# Side-chain changes in a minibinder against a DUF3805 domain-containing protein

The surface covered by the binder was a stretch of β-sheet, with its bordering loops and helices, on a DUF3805 domain-containing protein from Reichenbachiellaceae. It mixed aromatic and aliphatic side chains with polar and charged ones. A 67-residue minibinder lay against it with two helices.

Target sequence: MIQKLFNFFKRPLKSEPIEYFTFPTGKSRIIFPRNWKMYAHKKGESTFTFFNKELDGILYASELTNKNPEYQYTRNKSLEINSENSPKLVNISKHGAVVYCKSDESANVTYKHFEIGLNQTLLQFTWMTPYPNDEKLNKEIELILGSAEIG

Starting binder sequence: MLEELLARLEKLKAEQKRAEEEFKEFRKSGDDDAKFFKGFVARYKYIESEVDEFLALIEKEEEKEEE

The two are predicted to dock like this:
Amino acid sequence: MIQKLFNFFKRPLKSEPIEYFTFPTGKSRIIFPRNWKMYAHKKGESTFTFFNKELDGILYASELTNKNPEYQYTRNKSLEINSENSPKLVNISKHGAVVYCKSDESANVTYKHFEIGLNQTLLQFTWMTPYPNDEKLNKEIELILGSAEIG
Amino acid sequence: MLEELLARLEKLKAEQKRAEEEFKEFRKSGDDDAKFFKGFVARYKYIESEVDEFLALIEKEEEKEEE
């Protein structure tokens, strides 16, 4: 059951190998280990989808830029906005991040949300996986997130 | 607070749009396997509920700022 949900996202959509991904603004980037792919996207889309056939899950990534030049992201903003989801402060490599999870038991998946920001830029990652506590999967995701450069 | 919520809602709506496009691409492939269809519906409904939750947060924030 779980395998089929993630297999259908991989099966009908075109994808390309990815190693270096730069967000459309040109200011932020992430680096993928081997065997990761990015789904094809259309011009103007701001949410990007990545997967590795050997791993059970799909990674979504977005970059938000606050238009107010006086805005300064702090982790407290993420904590306040997501306060009902039991958010936690974690360190991922050099980044201070806010993490929270939401589970969909009907689909047997967990959405692990990661927020990492600097100045006016916020990177949001969502790891959609049936195995939220698998150490191998979590280490792979943290390696990707830890590679982030935030513009 | 309102500016932060509006920016996050814009991102959620972009995720909703992408989920709709992925479903449209699935339909174009000619694949009509009911299990794959249910998977797309489940993902779309999750994102829809996230949008609804953020709209409620924004309404509360707007009411506070109108005082």

All structures and outcomes were computed, so every verdict came from a prediction and none from an assay. Each variant carried two changes to the binder and was made from, and compared with, the best design so far.

## Contacts along both binder helices

The first variant combined E15Q and F26L, both in helix 1. Binder E15 had packed against target T47, while binder F26 had no consistent partner. Predicted binding was judged worse, and the pair was dropped. The variant could not be placed reliably on the target. Losing the charge at position 15 may have mattered, but its effect could not be separated from that of the leucine.

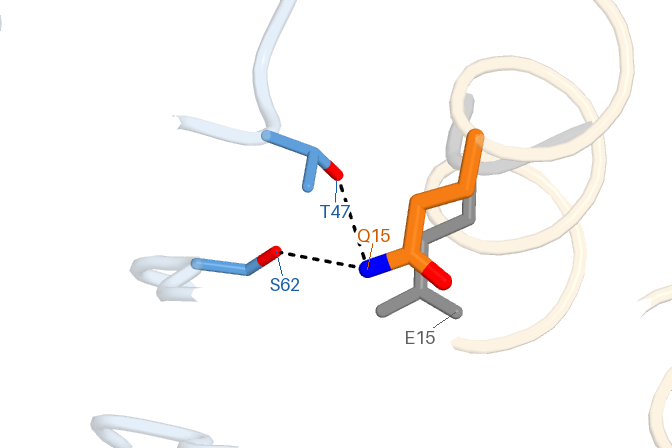
The E15Q change beside target T47 and S62, with the old side chain gray, the new one orange and target residues blue, as in all close-ups. These views use one predicted model apiece and draw its polar contacts as dashes; the text counts only contacts that most of the models share.

E21R and Y46E came next. Binder E21 had formed a salt bridge with target K42, and binder Y46 had packed on target K102 and Y111 and hydrogen-bonded to H113. Predicted affinity decreased sharply, and the variant was discarded. No dependable binding mode emerged to show whether the charge reversal, the loss of the ring or their combination was responsible.

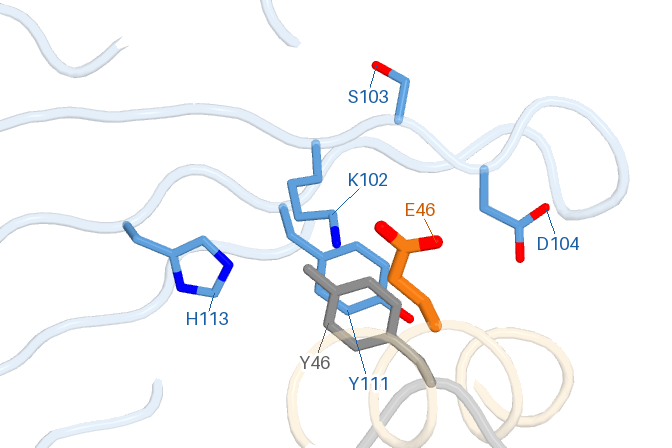
The Y46E change among target K102, D104, Y111 and H113.

E4K and R43K placed a lysine in each helix. Binder E4 had rested on target I81, and binder R43 had packed on and hydrogen-bonded to target Y60. The binder was now predicted to bind much less readily, so neither change was kept. Its placement was uncertain. Reversing the charge at position 4 could have hurt, as could losing arginine's flat guanidinium group against the tyrosine.

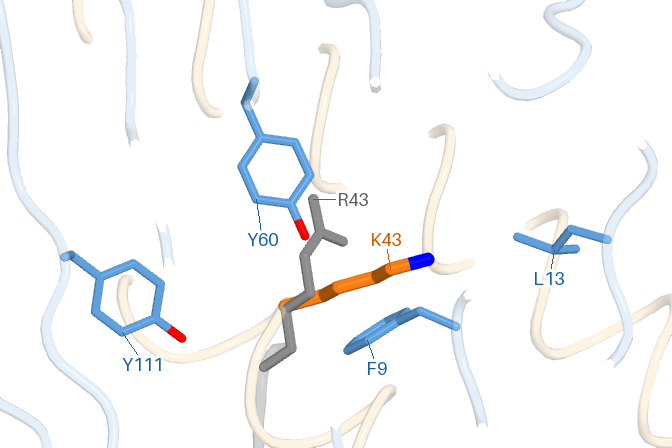
The R43K change near target Y60 and Y111, with the variant laid onto the earlier design's pose.

A42E and L57I altered the margins of helix 2, where binder A42 had only grazed target D104 and A107, and binder L57 had grazed target I81. The modelled interface was plausibly far less stable, and the starting design was retained. No trustworthy complex was obtained. A glutamate near target D104 might be repelled, and β-branched isoleucine suits a helix less well than leucine.

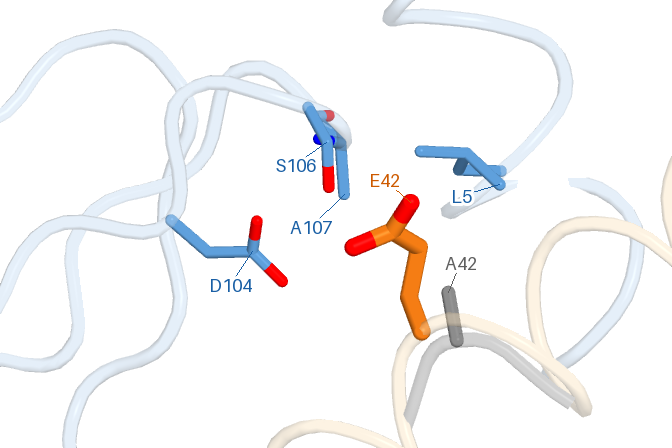
The A42E change near target D104, S106 and A107, with the variant laid onto the earlier design's pose.

## The target loop around E45 and the ends of the binder

R18H and E21R changed neighbouring turns of helix 1. Binder R18 had formed a salt bridge with target E45, and binder E21 one with target K42. The pair greatly boosted predicted affinity and was carried forward into the new best design so far.

The binder shifted on the target. Its H18 packed on target E45 and T47 and hydrogen-bonded to the T47 backbone. Its R21 took over the salt bridge to target E45, packed on K42 and E45, and hydrogen-bonded to the A40 backbone. Binder E15 and E22 gained hydrogen bonds to target S62 and T49, respectively, while binder R43 lost its bond to target Y60 and binder F36 left target N7. The compact histidine may have made room for the arginine, which would help explain why E21R had fared so differently alongside Y46E.

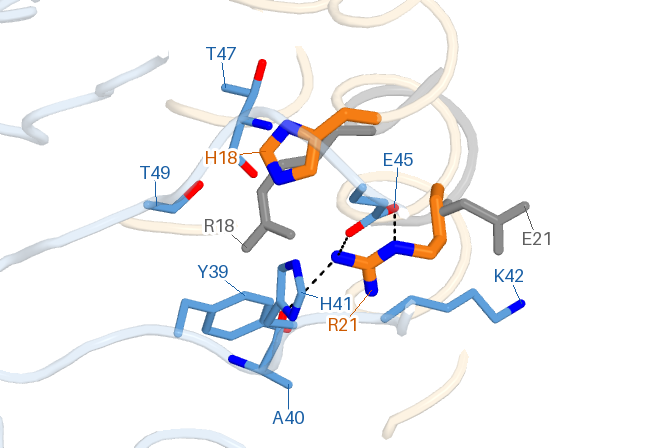
The R18H and E21R changes beside target A40, K42, E45 and T47.

F36E and G39I followed. In the shifted complex, binder F36 had packed on target F51 and I58, and binder G39 had made slight contact with target M128. Predicted binding was judged about equivalent, and the changes were not adopted. Binder E36 merely brushed target F9 and K10, whereas binder I39 packed on target M128. A salt bridge from binder D33 to target K53 disappeared. The new hydrophobic contact may have offset these losses.

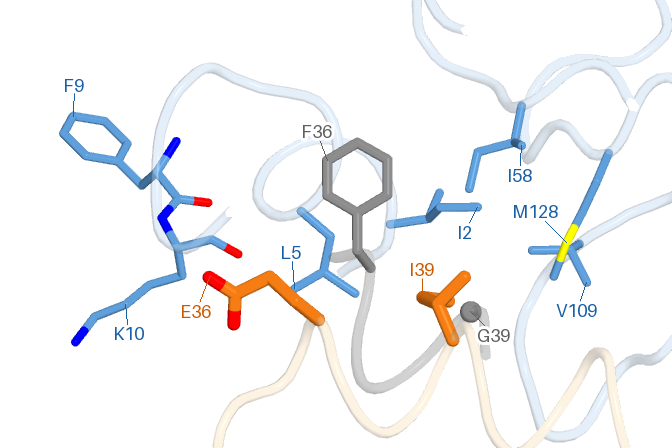
The F36E and G39I changes near target F9, K10, I58 and M128, with the old binder laid onto the new pose.

M1T was paired with H18Y. Binder M1 had packed on target E80 and I81, and binder H18 had lain against target E45 and T47, bonding to the latter's backbone. Predicted affinity fell steeply, and the pair was rejected. The binder's position was unresolved. Tyrosine may have been too large to keep the backbone bond, and threonine too short to replace methionine's packing.

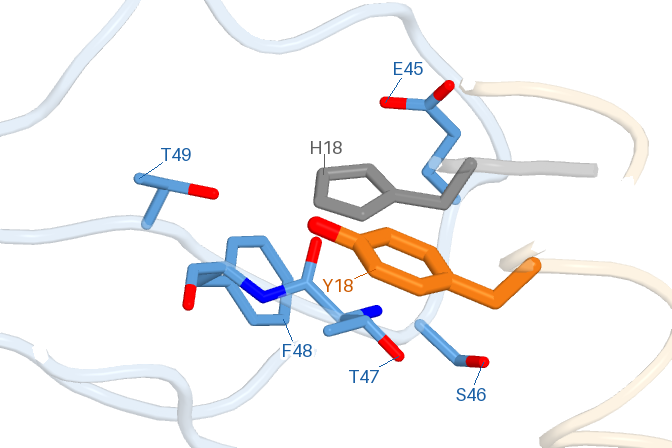
The H18Y change beside target E45, T47 and T49, with the variant laid onto the earlier design's pose.

M1N and F36P replaced the same binder methionine, on target E80 and I81, and the phenylalanine on target F51 and I58. The binder was expected to bind less readily, and the variant was set aside. Binder N1 had no lasting contact, and binder P36 packed on target I58 without F51. Reduced hydrophobic packing was a plausible cause, although proline could also have disturbed helix 2.

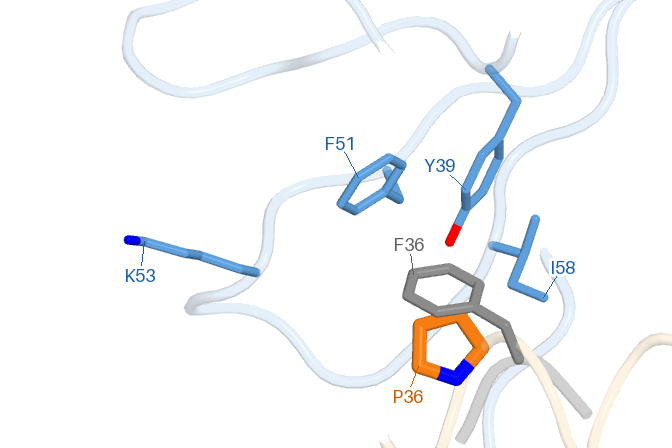
The F36P change beside target F51 and I58.

## The rim of the site and the strands facing helix 1

E4S and K35H shortened two charged side chains. Binder E4 had packed on target Y71 and I81 and hydrogen-bonded to Y71, and binder K35 had bonded to the backbone of target L55. The predicted interface was plausibly much less stable, and neither change was retained. Binder S4 only skimmed target Y71 and I81, binder H35 only skimmed target G57, and binder K11 lost a hydrogen bond to target S62. Both replacements probably lacked the reach to keep the original bonds.

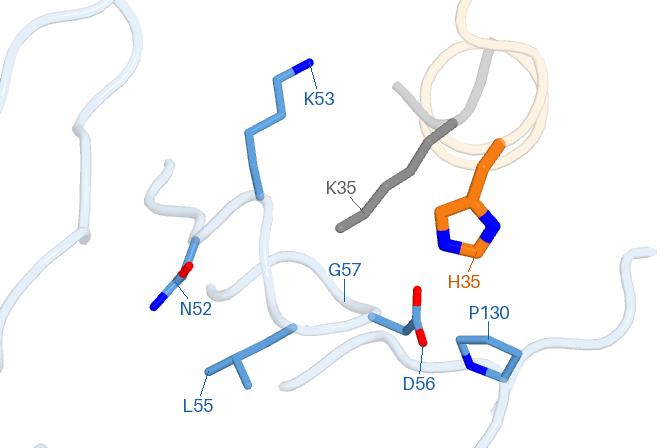
The K35H change near target L55 and G57.

The next variant carried L5G and A42I. Binder L5 had packed on target I81, and binder A42 had hydrogen-bonded through its backbone to target Y111. The pair severely compromised predicted affinity and was dropped. Binder I42 kept the backbone bond and packed on target A107, which binder K38 also engaged. However, binder G5 scarcely met target I81, and binder K11 stopped packing on target S62. Glycine, which removes a side chain and loosens helices, seemed the likelier cause, though it was not tested alone.

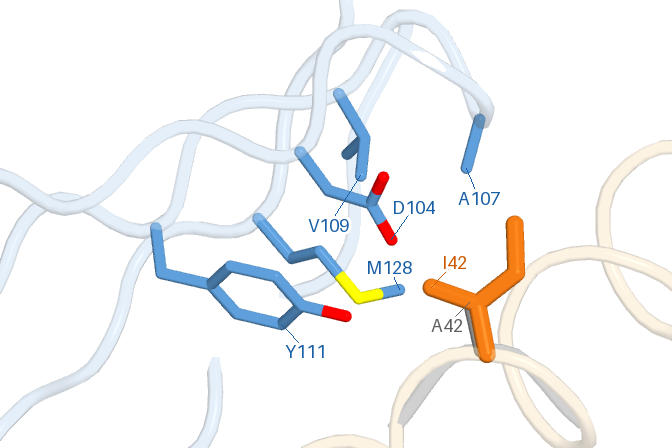
The A42I change among target D104, A107 and Y111.

E3V was combined with H18Q. Binder E3 had been marginally in contact with target N66, while binder H18 had held target E45 and T47. Predicted binding was judged similar, leaving the best design so far unchanged. Binder V3 had no regular partner, but binder Q18 reproduced histidine's packing and its bond to the target T47 backbone. Hydrogen bonds from binder E15, R21 and E22 were lost with little net effect. A medium-sized hydrogen-bonding side chain thus appeared sufficient at position 18.

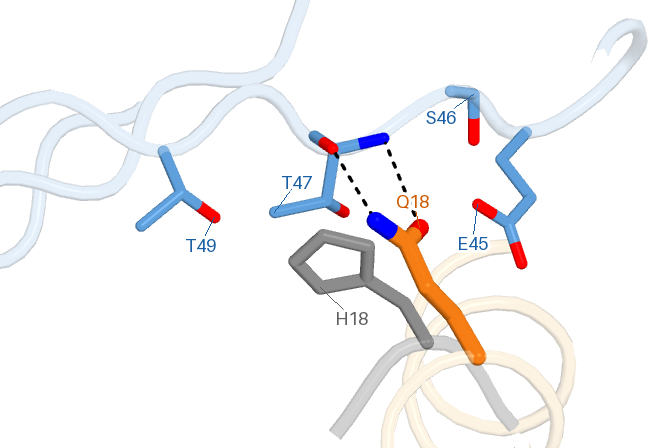
The H18Q change beside target E45 and T47.

E15D and F26Y were both conservative. Binder E15 had packed on target T47 and hydrogen-bonded to S62, and binder F26 had lightly touched target Y39. Predicted affinity was roughly maintained, and the pair was not taken forward. Binder D15 hydrogen-bonded to target T47 instead, binder Y26 packed on target L13, and binder K11 lost its packing on target S62. Either acid could apparently find a hydroxyl partner on the sheet.

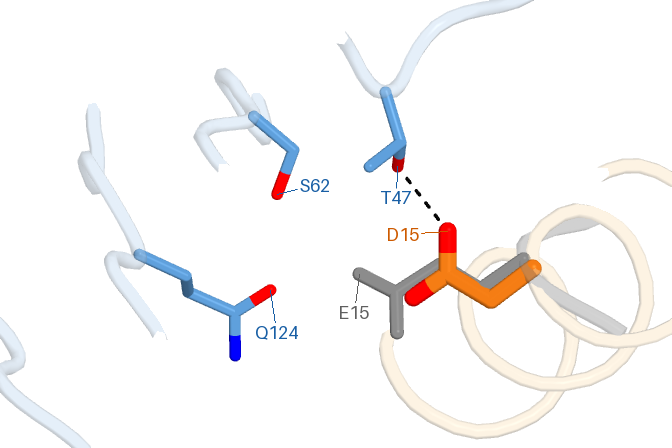
The E15D change near target T47, S62 and Q124.

## The target helix at I81 and the sheet around K102 and Y60

R8A and E53D trimmed two side chains. Binder R8 had packed on target I81 and formed a salt bridge with E115, and binder E53 had paired with target K102. The binder was predicted to bind far less readily, and the variant was discarded. No reliable complex resulted. Alanine could supply neither arginine's charge nor its long aliphatic stem, a likely cost, although the aspartate may have contributed.

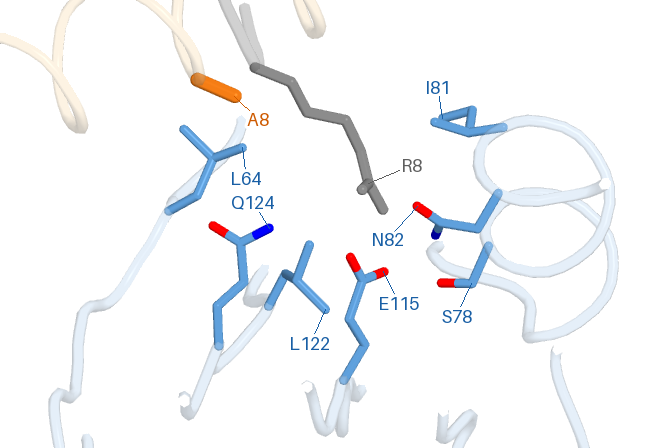
The R8A change near target I81 and E115, with the variant laid onto the earlier design's pose.

R21H and E53Y introduced two rings. Binder R21 had engaged target A40, K42 and E45, and binder E53 had formed its salt bridge with target K102. The modelled interface was plausibly much less stable, and the pair was rejected. Binder H21 kept only the packing on target K42, while binder Y53 packed on target E84 and bonded to the I81 backbone. The binder shifted, and its H18 traded the target T47 backbone for a bond to E45. Binder R43 and L57 gained contacts, but binder E4 and E15 lost some. Disruption of the network around position 21 probably outweighed the gains.

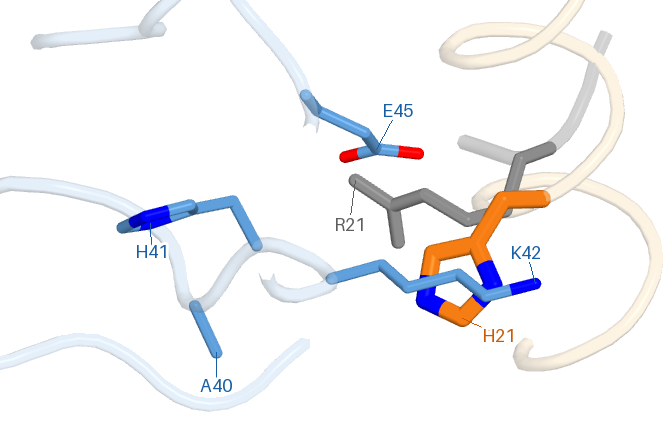
The R21H change beside target A40, K42 and E45.

Y46E returned, this time with E53R. Binder Y46 had packed on target K102, Y111 and H113 and hydrogen-bonded to H113, and binder E53 had paired with target K102. The changes boosted predicted affinity, and both were carried forward.

Binder E46 preserved the tyrosine's contacts and added a salt bridge to target K102. Binder R53 hydrogen-bonded to target N82, Y100 and the I81 backbone and packed on N82 and E84, despite lying near the like charge of K102. Binder S49 gained a bond to target K102, and binder M1 and E4 engaged target K77, while binder K11, E22 and D33 each lost a contact. The glutamate plausibly took over the pairing with the lysine, leaving position 53 free to reach the target helix. Its earlier poor showing with E21R suggested that the surrounding sequence mattered.

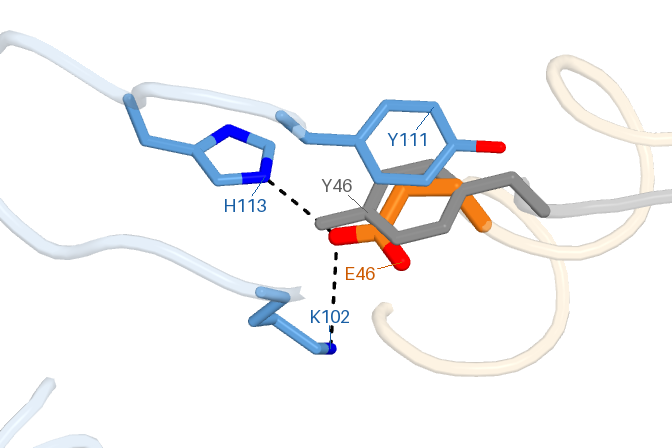
The Y46E change among target K102, Y111 and H113.

K11E was paired with R43F. Binder K11 had packed on target L64, and binder R43 on target Y60 and M128. Predicted binding was judged far worse, and neither change was kept. The variant had no well-defined position on the target. Charge reversal at position 11 or a rigid ring at position 43 could have been responsible, but no contacts were available to distinguish them.

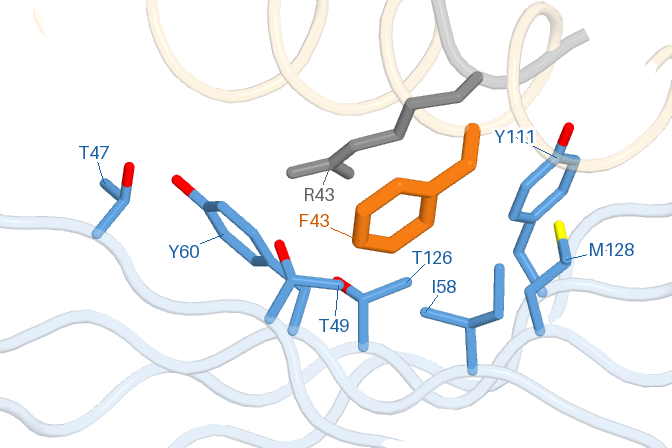
The R43F change near target Y60, Y111 and M128.

## The interface as a whole

The best design overall carried R18H, E21R, Y46E and E53R. Its interface was modelled with confidence, and its predicted binding was far better than that of the starting design.

Final binder sequence: MLEELLARLEKLKAEQKHAEREFKEFRKSGDDDAKFFKGFVARYKEIESEVDRFLALIEKEEEKEEE

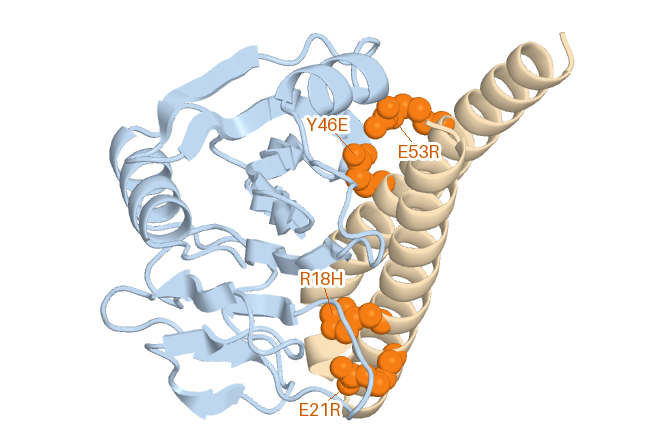
The whole final complex, with the target pale blue, the binder pale orange and the side chains that differ from the start shown as orange spheres.

Because changes came in pairs, the preferences at single positions remained inferences. Around target I81, the predictions favored substantial packing side chains at binder positions 1, 5 and 54, a glutamate at 4 reaching target Y71 and K77, and an arginine at 8 pairing with target E115. Near target E45 and T47, they favored an acid at binder position 15, histidine or glutamine at 18, and arginine at 21. On helix 2, they favored arginine at 43 over target Y60 and M128, and glutamate at 46 for target K102 and H113, together with arginine at 53 for target N82 and Y100.

The predictions argued against shortening the side chains around target I81, reversing the charge at binder position 4 or 11, placing tyrosine at 18, or replacing the arginines at 21 and 43. Above all, they favored treating 18 with 21, and 46 with 53, as pairs that keep a charged partner on target E45 and K102 while adding hydrogen bonds to the target backbone.